# Shaping a minibinder against a bifunctional DNA primase/polymerase

The starting design is an 85-residue minibinder that lays two helices and an N-terminal loop against its target, the N-terminal region of a bifunctional DNA primase/polymerase. Every structure and binding outcome here is computed rather than measured.

Target sequence: MRAHLVTGAEREAAVRHWLLAALPDGERTAAAADWATRGVTVLPCGTLFSAARLPADIVASAAGSADWATIDRYLAASFDGPVFCTGDRGLYVALVPPSAVRTWTVPGVALLGRGSAVTVPAPGLTRDRTARPYWAVPMKSPGVLCLPEDVANIAHRGLRRGLSCG

Starting design: SAFLNFRQYPMTEEDIEDQVRFLIRAMDLYEKGEMTDGVKEFMVMSLLAQISLEKVKEVAREQGRESGREELVEKLVAFAEEVAA

This is the structural model for those sequences.
């Protein structure tokens, strides 16, 4: 490791480059412009990451709370990798290794792989900035993704607790 | 400190190949002036925290031969060795 500390701006720039690398070279400038003007862009799944779609009610049940700040803290404690909340607040999307598709059996959670795409917020957008969409758990470093078993654990916990409430 | 404390997922060979392909593309962007020195260094350091230097070198050289990008790959390998030292 170099002797200097990584700045927040350097981290965000590196994450930006990593996410845009999911696109063909000719499409990256337009996607970056979408992030600058609209706060979101569409990125393909199945090469650098796949996307696990956790229903918000399952996540809320797992966290034991409907409060957004409490849910975000729960997610930050549960995942080492990036999770964003969608603009309609119906889903939390966890980025996982593309290889997760090979053994994916998590009930209630769709996995988007090759052939699918997701609308991804600009890397610097967090809840304290506005409602739509935002990173509940920002990517810590390029290529650091969620463990598939962490997604499974949250889904099972939320389904179990939802049945108890239900 | 605690800021880089995260659990590593076990990468399959396919995961490693994808990440190394990304590193080669990142090096290309750097050579074209589309990336600063600090960002390049952080990207390489981040991947070396997840994939051994020897595995990065092996996979990168194979990909370089397959794509005719041997010179770019040797620049990447030299930089990765420097970062790992």
């Amino acid at each position: 490791m170099r002797a200097h500390l990584v700045t927040g701006a350097e981290r965000e720039a590196a994450v930006r480059h990593w996410l845009l690398a999911a696109l063909p070279d000719g499409e990256r400038t337009a996607a970056a412009a979408d992030w600058a003007t609209r706060g979101v862009t569409v990125l393909p799944c199945g090469t650098l990451f796949s996307a696990a779609r956790l229903p918000a009610d399952i996540v809320a049940s797992a966290a034991g709370s409907a409060d957004w700040a409490t849910i975000d803290r729960y997610l930050a404690a549960s995942f080492d990798g990036p999770v964003f909340c969608t603009g309609d607040r119906g889903l939390y999307v966890a980025l996982v290794p593309p290889s997760a598709v090979r053994t994916w059996t998590v009930p209630g959670v769709a996995l988007l792989g090759r052939g699918s795409a997701v609308t991804v917020p600009a890397p610097g957008l967090t809840r304290d900035r506005t409602a739509r969409p935002y990173w509940a758990v920002p990517m810590k470093s390029p290529g650091v993704l969620c463990l598939p078993e962490d997604v499974a654990n949250i889904a099972h916990r939320g389904l179990r607790r939802g049945l108890s409430c239900g | 400190s605690a800021f880089l404390n995260f659990r590593q997922y076990p990468m399959t060979e396919e995961d490693i190949e994808d990440q190394v392909r990304f590193l080669i593309r990142a090096m290309d962007l750097y050579e074209k002036g589309e990336m600063t020195d600090g960002v390049k260094e952080f990207m390489v350091m981040s991947l070396l925290a997840q994939i051994s230097l020897e595995k990065v070198k092996e996979v990168a050289r194979e990909q370089g031969r397959e794509s005719g990008r041997e010179e770019l790959v040797e620049k990447l390998v030299a930089f990765a060795e420097e970062v790992a030292a």

The binder's loop puts F6, R7 and Y9 on a target patch around D80, V144 and L147. In its first helix, Q19 and F22 meet target W18, while R25 lies against target R28. Its second helix brings V39, F42 and M43 around target A14, with F42 also reaching target P142. Each step mutates the parent sequence, meaning the best design so far.

## Step 1: R7K

The R7K variant's predicted binding parallels that of the parent sequence. In the binder's loop, arginine forms salt bridges with target D80 and D150. Lysine keeps the D150 bridge, the backbone hydrogen bond to D80 and the contact with target L147. The D80 bridge goes, as does binder Q50's hydrogen bond to target P142, at no evident cost. R7 stays.

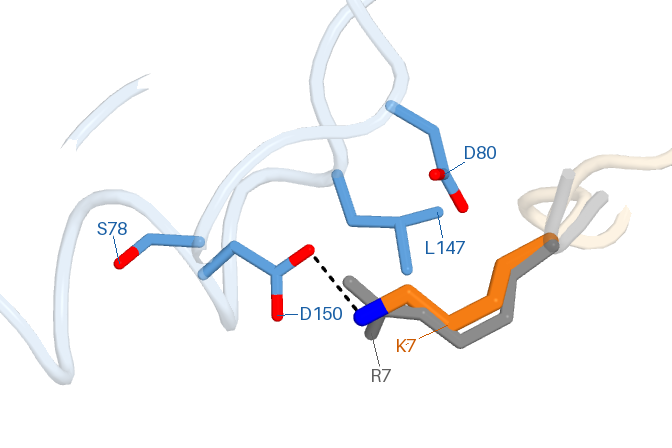
R7K beside target S78, D80, L147 and D150, with the old side chain gray, the new one orange and target residues blue. These views use one predicted model apiece and draw its polar contacts as dashes; the discussion ignores those that don't recur across predictions.

## Step 2: E14D

With E14D, modelled engagement of the target is essentially unchanged. Glutamate in the first helix pairs with target R102, whereas aspartate, a methylene shorter, only grazes it. That salt bridge seems to contribute little, and the parent sequence stands.

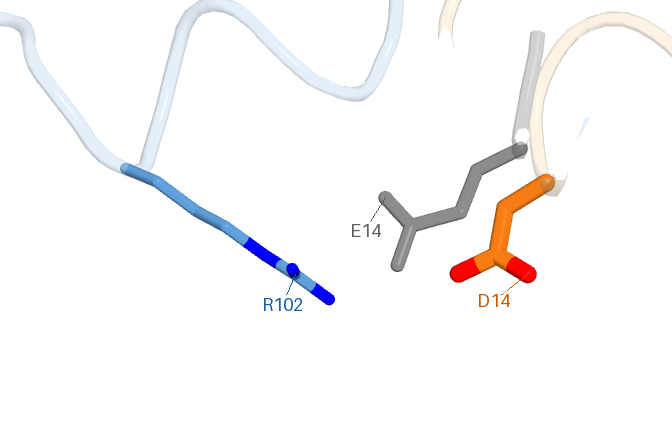
E14D with target R102.

## Step 3: R7Y+F42L

My read on R7Y+F42L is probably no real difference in predicted affinity. Tyrosine gives up the loop's salt bridges to lie along target L145, C146 and L147, hydrogen-bonding to the L147 backbone, while binder F6 loses its contacts. In the second helix, leucine still meets target R11, A14 and P142 but misses V6 and S141. The mutations could be individually neutral or offset each other; neither is kept.

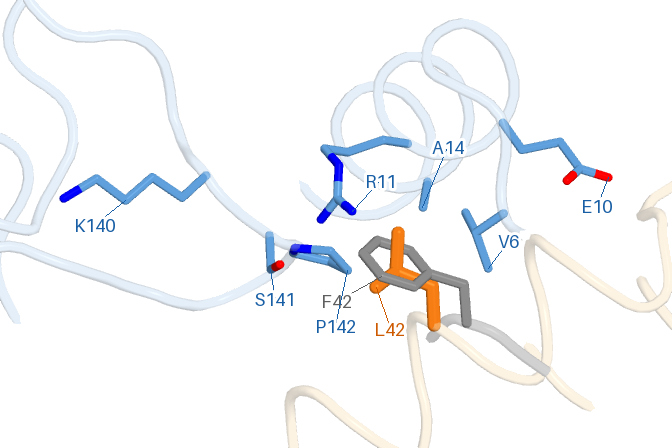
F42L among target V6, E10, R11, A14, K140, S141 and P142.

## Step 4: V39F

The binder bearing V39F is predicted to underperform the parent sequence by a wide margin. Valine in the second helix sits against target A13 and A14, whose small side chains allow a close approach. The variant cannot be placed reliably, so its contacts are unknown, but I suspect there is no room for a phenyl ring. V39 stays.

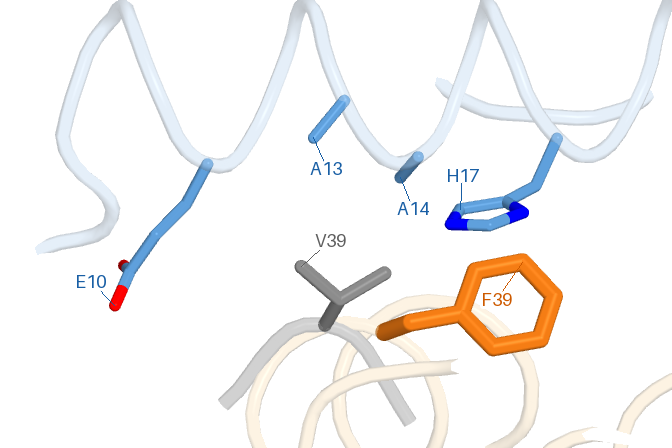
V39F laid onto the earlier design's pose, with target E10, A13, A14 and H17.

## Step 5: D18A+R25Q

Given D18A+R25Q, the binder is expected to bind the target far more readily. Both positions lie in the first helix. R25 holds a positive charge close to target R28, and glutamine replaces that likely repulsion with a hydrogen bond. D18 only brushes target T47, L48 and P98; alanine stays in light contact with T47 and L48 and removes a carboxylate from a largely nonpolar neighbourhood. Either change could help, and their effects cannot be separated here. Both enter the parent sequence.

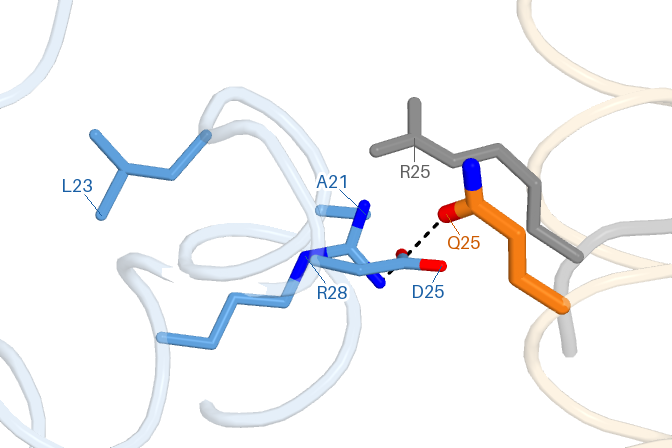
R25Q near target A21, L23, D25 and R28.

## Step 6: F6Y+F22K

Predicted binding under F6Y+F22K is severely impaired. In the parent sequence, loop residue F6 rests on target D80 and V144, and F22 in the first helix covers target H17, W18 and A21. No dependable arrangement emerges for the variant. Putting a charge on that hydrophobic contact looks more disruptive than adding a hydroxyl to the loop, although this pair alone cannot tell us. Both are dropped.

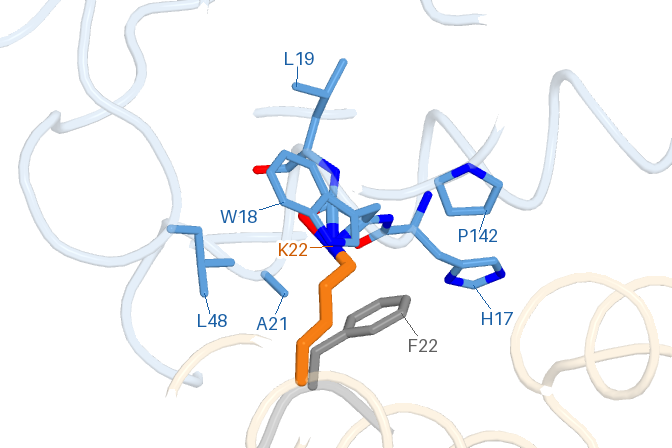
F22K with target H17, W18, L19, A21, L48 and P142.

## Step 7: M35I

The M35I variant's computed binding outperforms that of the parent sequence. This residue sits in the loop between the binder's first two helices and leans on target H17 both before and after mutation. Binder S46 also picks up contact with target P142. A branched, less flexible side chain may steady the turn, though the contacts do not settle the cause. I35 is carried forward.

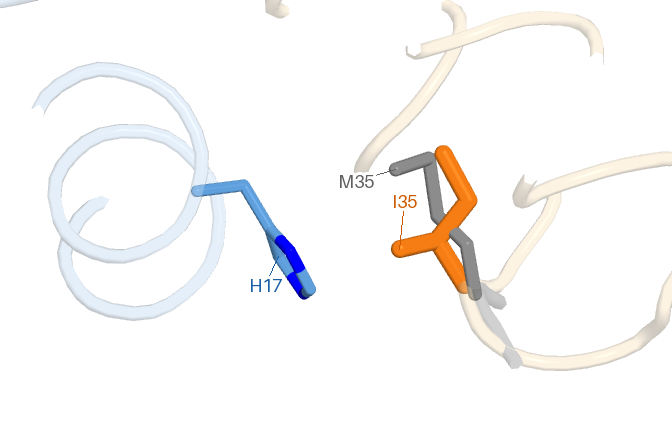
M35I beside target H17.

## Step 8: M43E

With M43E, predicted engagement of the target wanes. Methionine in the second helix lies against target A14 and H17. Glutamate keeps those neighbours, reaches target P142 and even hydrogen-bonds to H17. Elsewhere, however, binder V39 leaves target E10, and binder L47 and Q50 lose interactions with P142. Stripping water from a carboxylate probably costs more than the new bonding returns. M43 stays.

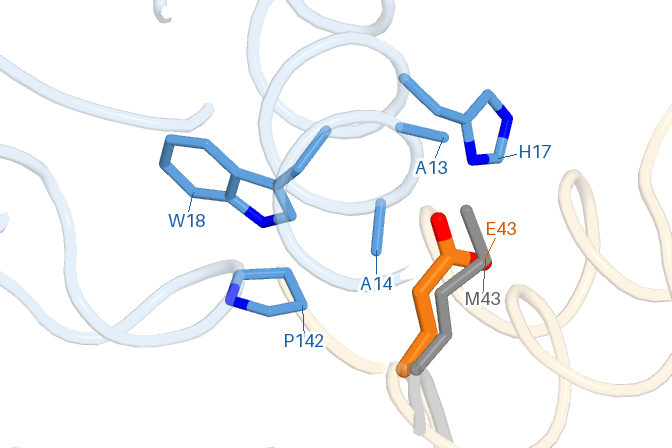
M43E among target A13, A14, H17, W18 and P142.

## Step 9: F42I

I read F42I as probably making no real difference to computed affinity. From the second helix, isoleucine covers much the same target surface as phenylalanine, keeping V6, R11, A14 and P142 while exchanging S141 for E10. Binder T36 and S46 gain hydrogen bonds, while binder L29, V39 and L47 lose some packing. The aromatic ring appears dispensable, but the parent sequence retains it.

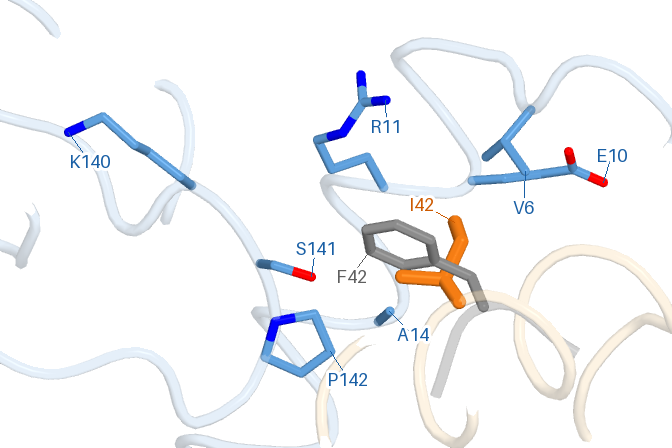
F42I with target V6, E10, R11, A14, K140, S141 and P142.

## Step 10: E41D

The binder bearing E41D is predicted to perform like the parent sequence. Glutamate in the second helix makes a salt bridge to target R2, while the shorter aspartate merely skims target M1. A bridge appears between binder E14 and target R114, so the loss may be either unimportant or compensated. The mutation is set aside.

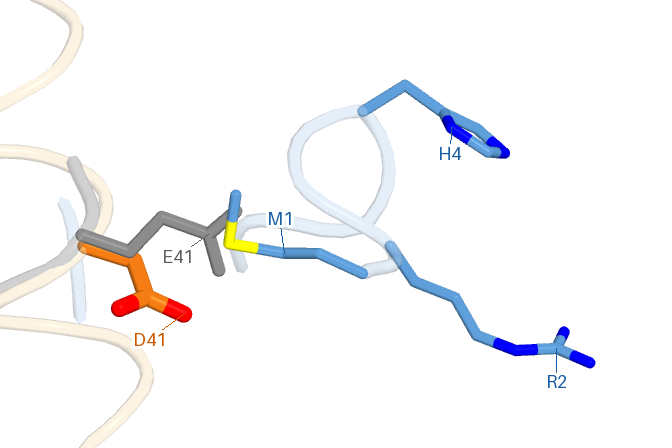
E41D near target M1, R2 and H4.

## Step 11: E41R

Carrying E41R, the binder is expected to bind about as before. Reversing the charge removes the bridge to target R2 and leaves arginine with no consistent partner on the target. Together with E41D, this suggests that pairing with the target's N-terminus matters little. E41 remains.

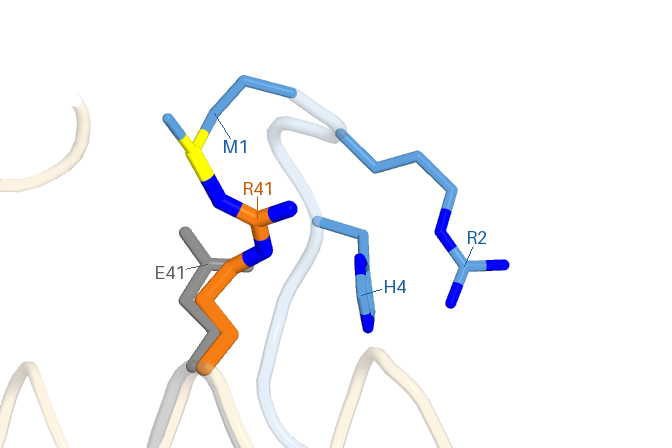
E41R near target M1, R2 and H4.

## Step 12: F42V

Modelled binding under F42V is preserved. Even valine reaches target V6, R11, A14 and P142. It loses target S141, which binder S46 now engages through a hydrogen bond. As with isoleucine, a smaller hydrophobic side chain seems sufficient here, but it brings no advantage and F42 stays.

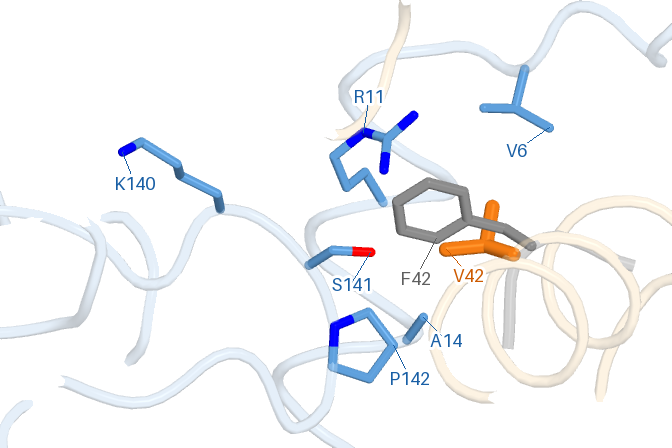
F42V among target V6, R11, A14, K140, S141 and P142.

## Step 13: R7K+F22K

The R7K+F22K variant's predicted binding falls far below that of the parent sequence. Before mutation, binder R7 bridges target D80 and D150, and binder F22 rests on target W18 and A21; afterwards there is no trustworthy placement to inspect. R7K alone is neutral in the starting design, and both variants containing F22K fare badly. That points to lysine at position 22, although it is never tested alone. Neither mutation is kept.

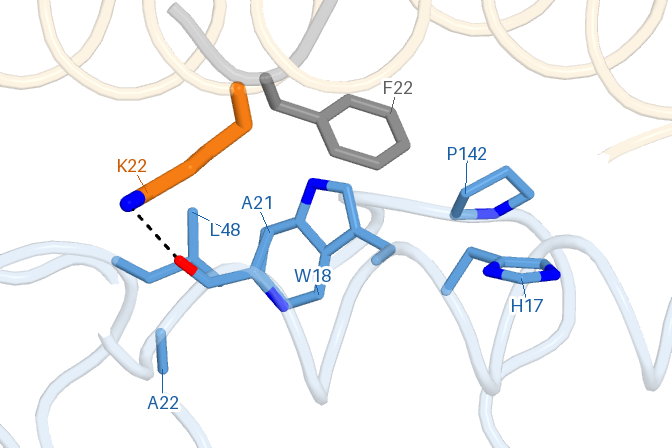
F22K with target H17, W18, A21, A22, L48 and P142.

## Step 14: Q19N

With Q19N, predicted engagement of the target strengthens. The shorter amide in the first helix keeps the hydrogen bond to target W18 but no longer presses against that residue. Binder A18 now settles onto target L48, while binder D15 loses its hydrogen bond to target S99 and binder L47 leaves target P142. My inference is that asparagine lets this part of the helix seat more snugly. N19 joins the parent sequence.

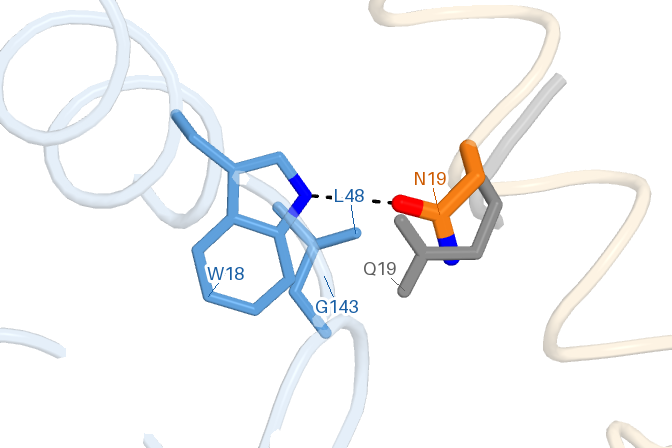
Q19N beside target W18, L48 and G143.

## Step 15: Q50R

For Q50R, my read is probably no real change in predicted affinity. Glutamine in the second helix hydrogen-bonds to the backbone of target P142, and arginine shifts that bond to neighbouring G143. Binder F22 and L47 gain contact with P142, while binder R7 loses its backbone bond to target D80. It looks like an even exchange, and Q50 stays.

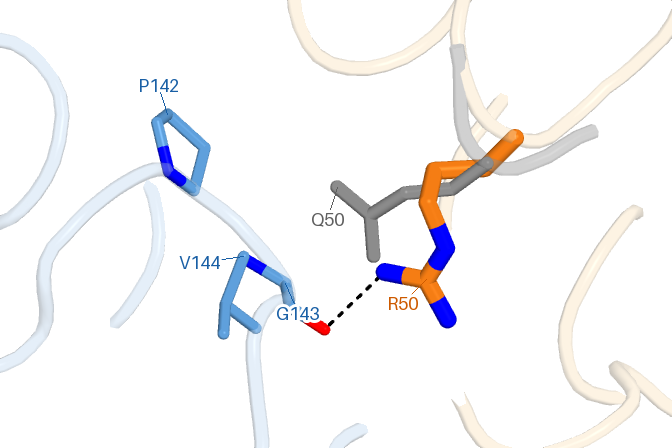
Q50R with target P142, G143 and V144.

## Step 16: A18L+F22V

The binder bearing A18L+F22V performs like the parent sequence in the predictions. In the first helix, position 18 moves its contact from target L48 to T47. Valine at 22 gives up target H17 and W18, keeps A21 and picks up L48. These binder positions are a helical turn apart, so the larger leucine may compensate for the smaller valine, though neither is tested separately. The pair is not adopted.

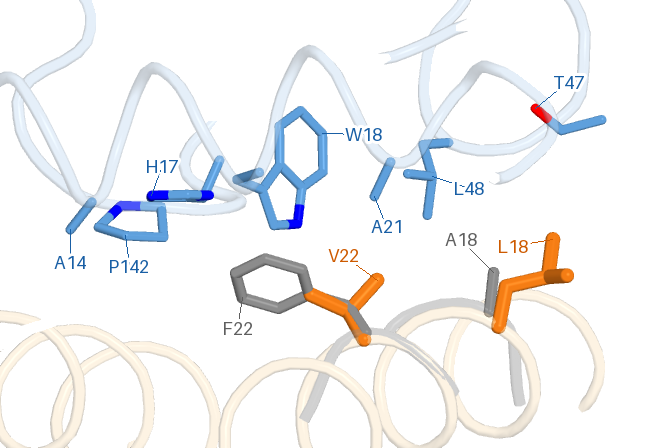
F22V and A18L among target A14, H17, W18, A21, T47, L48 and P142.

## The resulting design and what the target wants

The best design overall is D18A+Q19N+R25Q+M35I, with a confidently modelled interface and predicted binding far better than that of the starting design.

Final sequence: SAFLNFRQYPMTEEDIEANVRFLIQAMDLYEKGEITDGVKEFMVMSLLAQISLEKVKEVAREQGRESGREELVEKLVAFAEEVAA

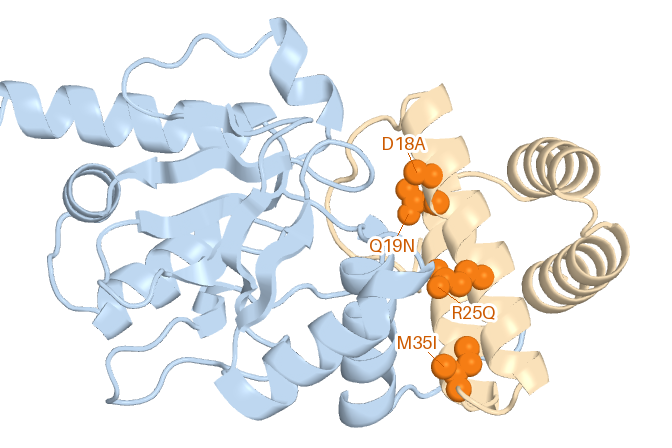
The whole final complex, with the target pale blue, the binder pale orange and side chains that differ from the start as orange spheres.

The predictions favor a hydrophobic face against the target helix bearing A13, A14, H17, W18 and A21. Binder F22, L29, I35, V39, F42 and M43 supply it. Position 39 appears to need a compact side chain, 35 does better with isoleucine than methionine, and 43 prefers methionine to glutamate. Position 42 accepts smaller hydrophobic residues. Position 22 seems best kept nonpolar, with valine tolerated alongside leucine at 18.

Beside that face, the predictions favor uncharged residues on the binder's first helix: asparagine at 19 to hydrogen-bond with target W18, and the combination of alanine at 18 against target L48 with glutamine at 25 facing target R28. The binder's N-terminal loop extends the interface toward target D80 and L147, but the substitutions tried at binder positions 7, 14, 41 and 50 suggest that individual peripheral polar contacts offer little leverage.

The things to avoid, on these predictions, are bulk at binder position 39, an acid at 43, most likely lysine at 22, and probably a positive charge next to target R28.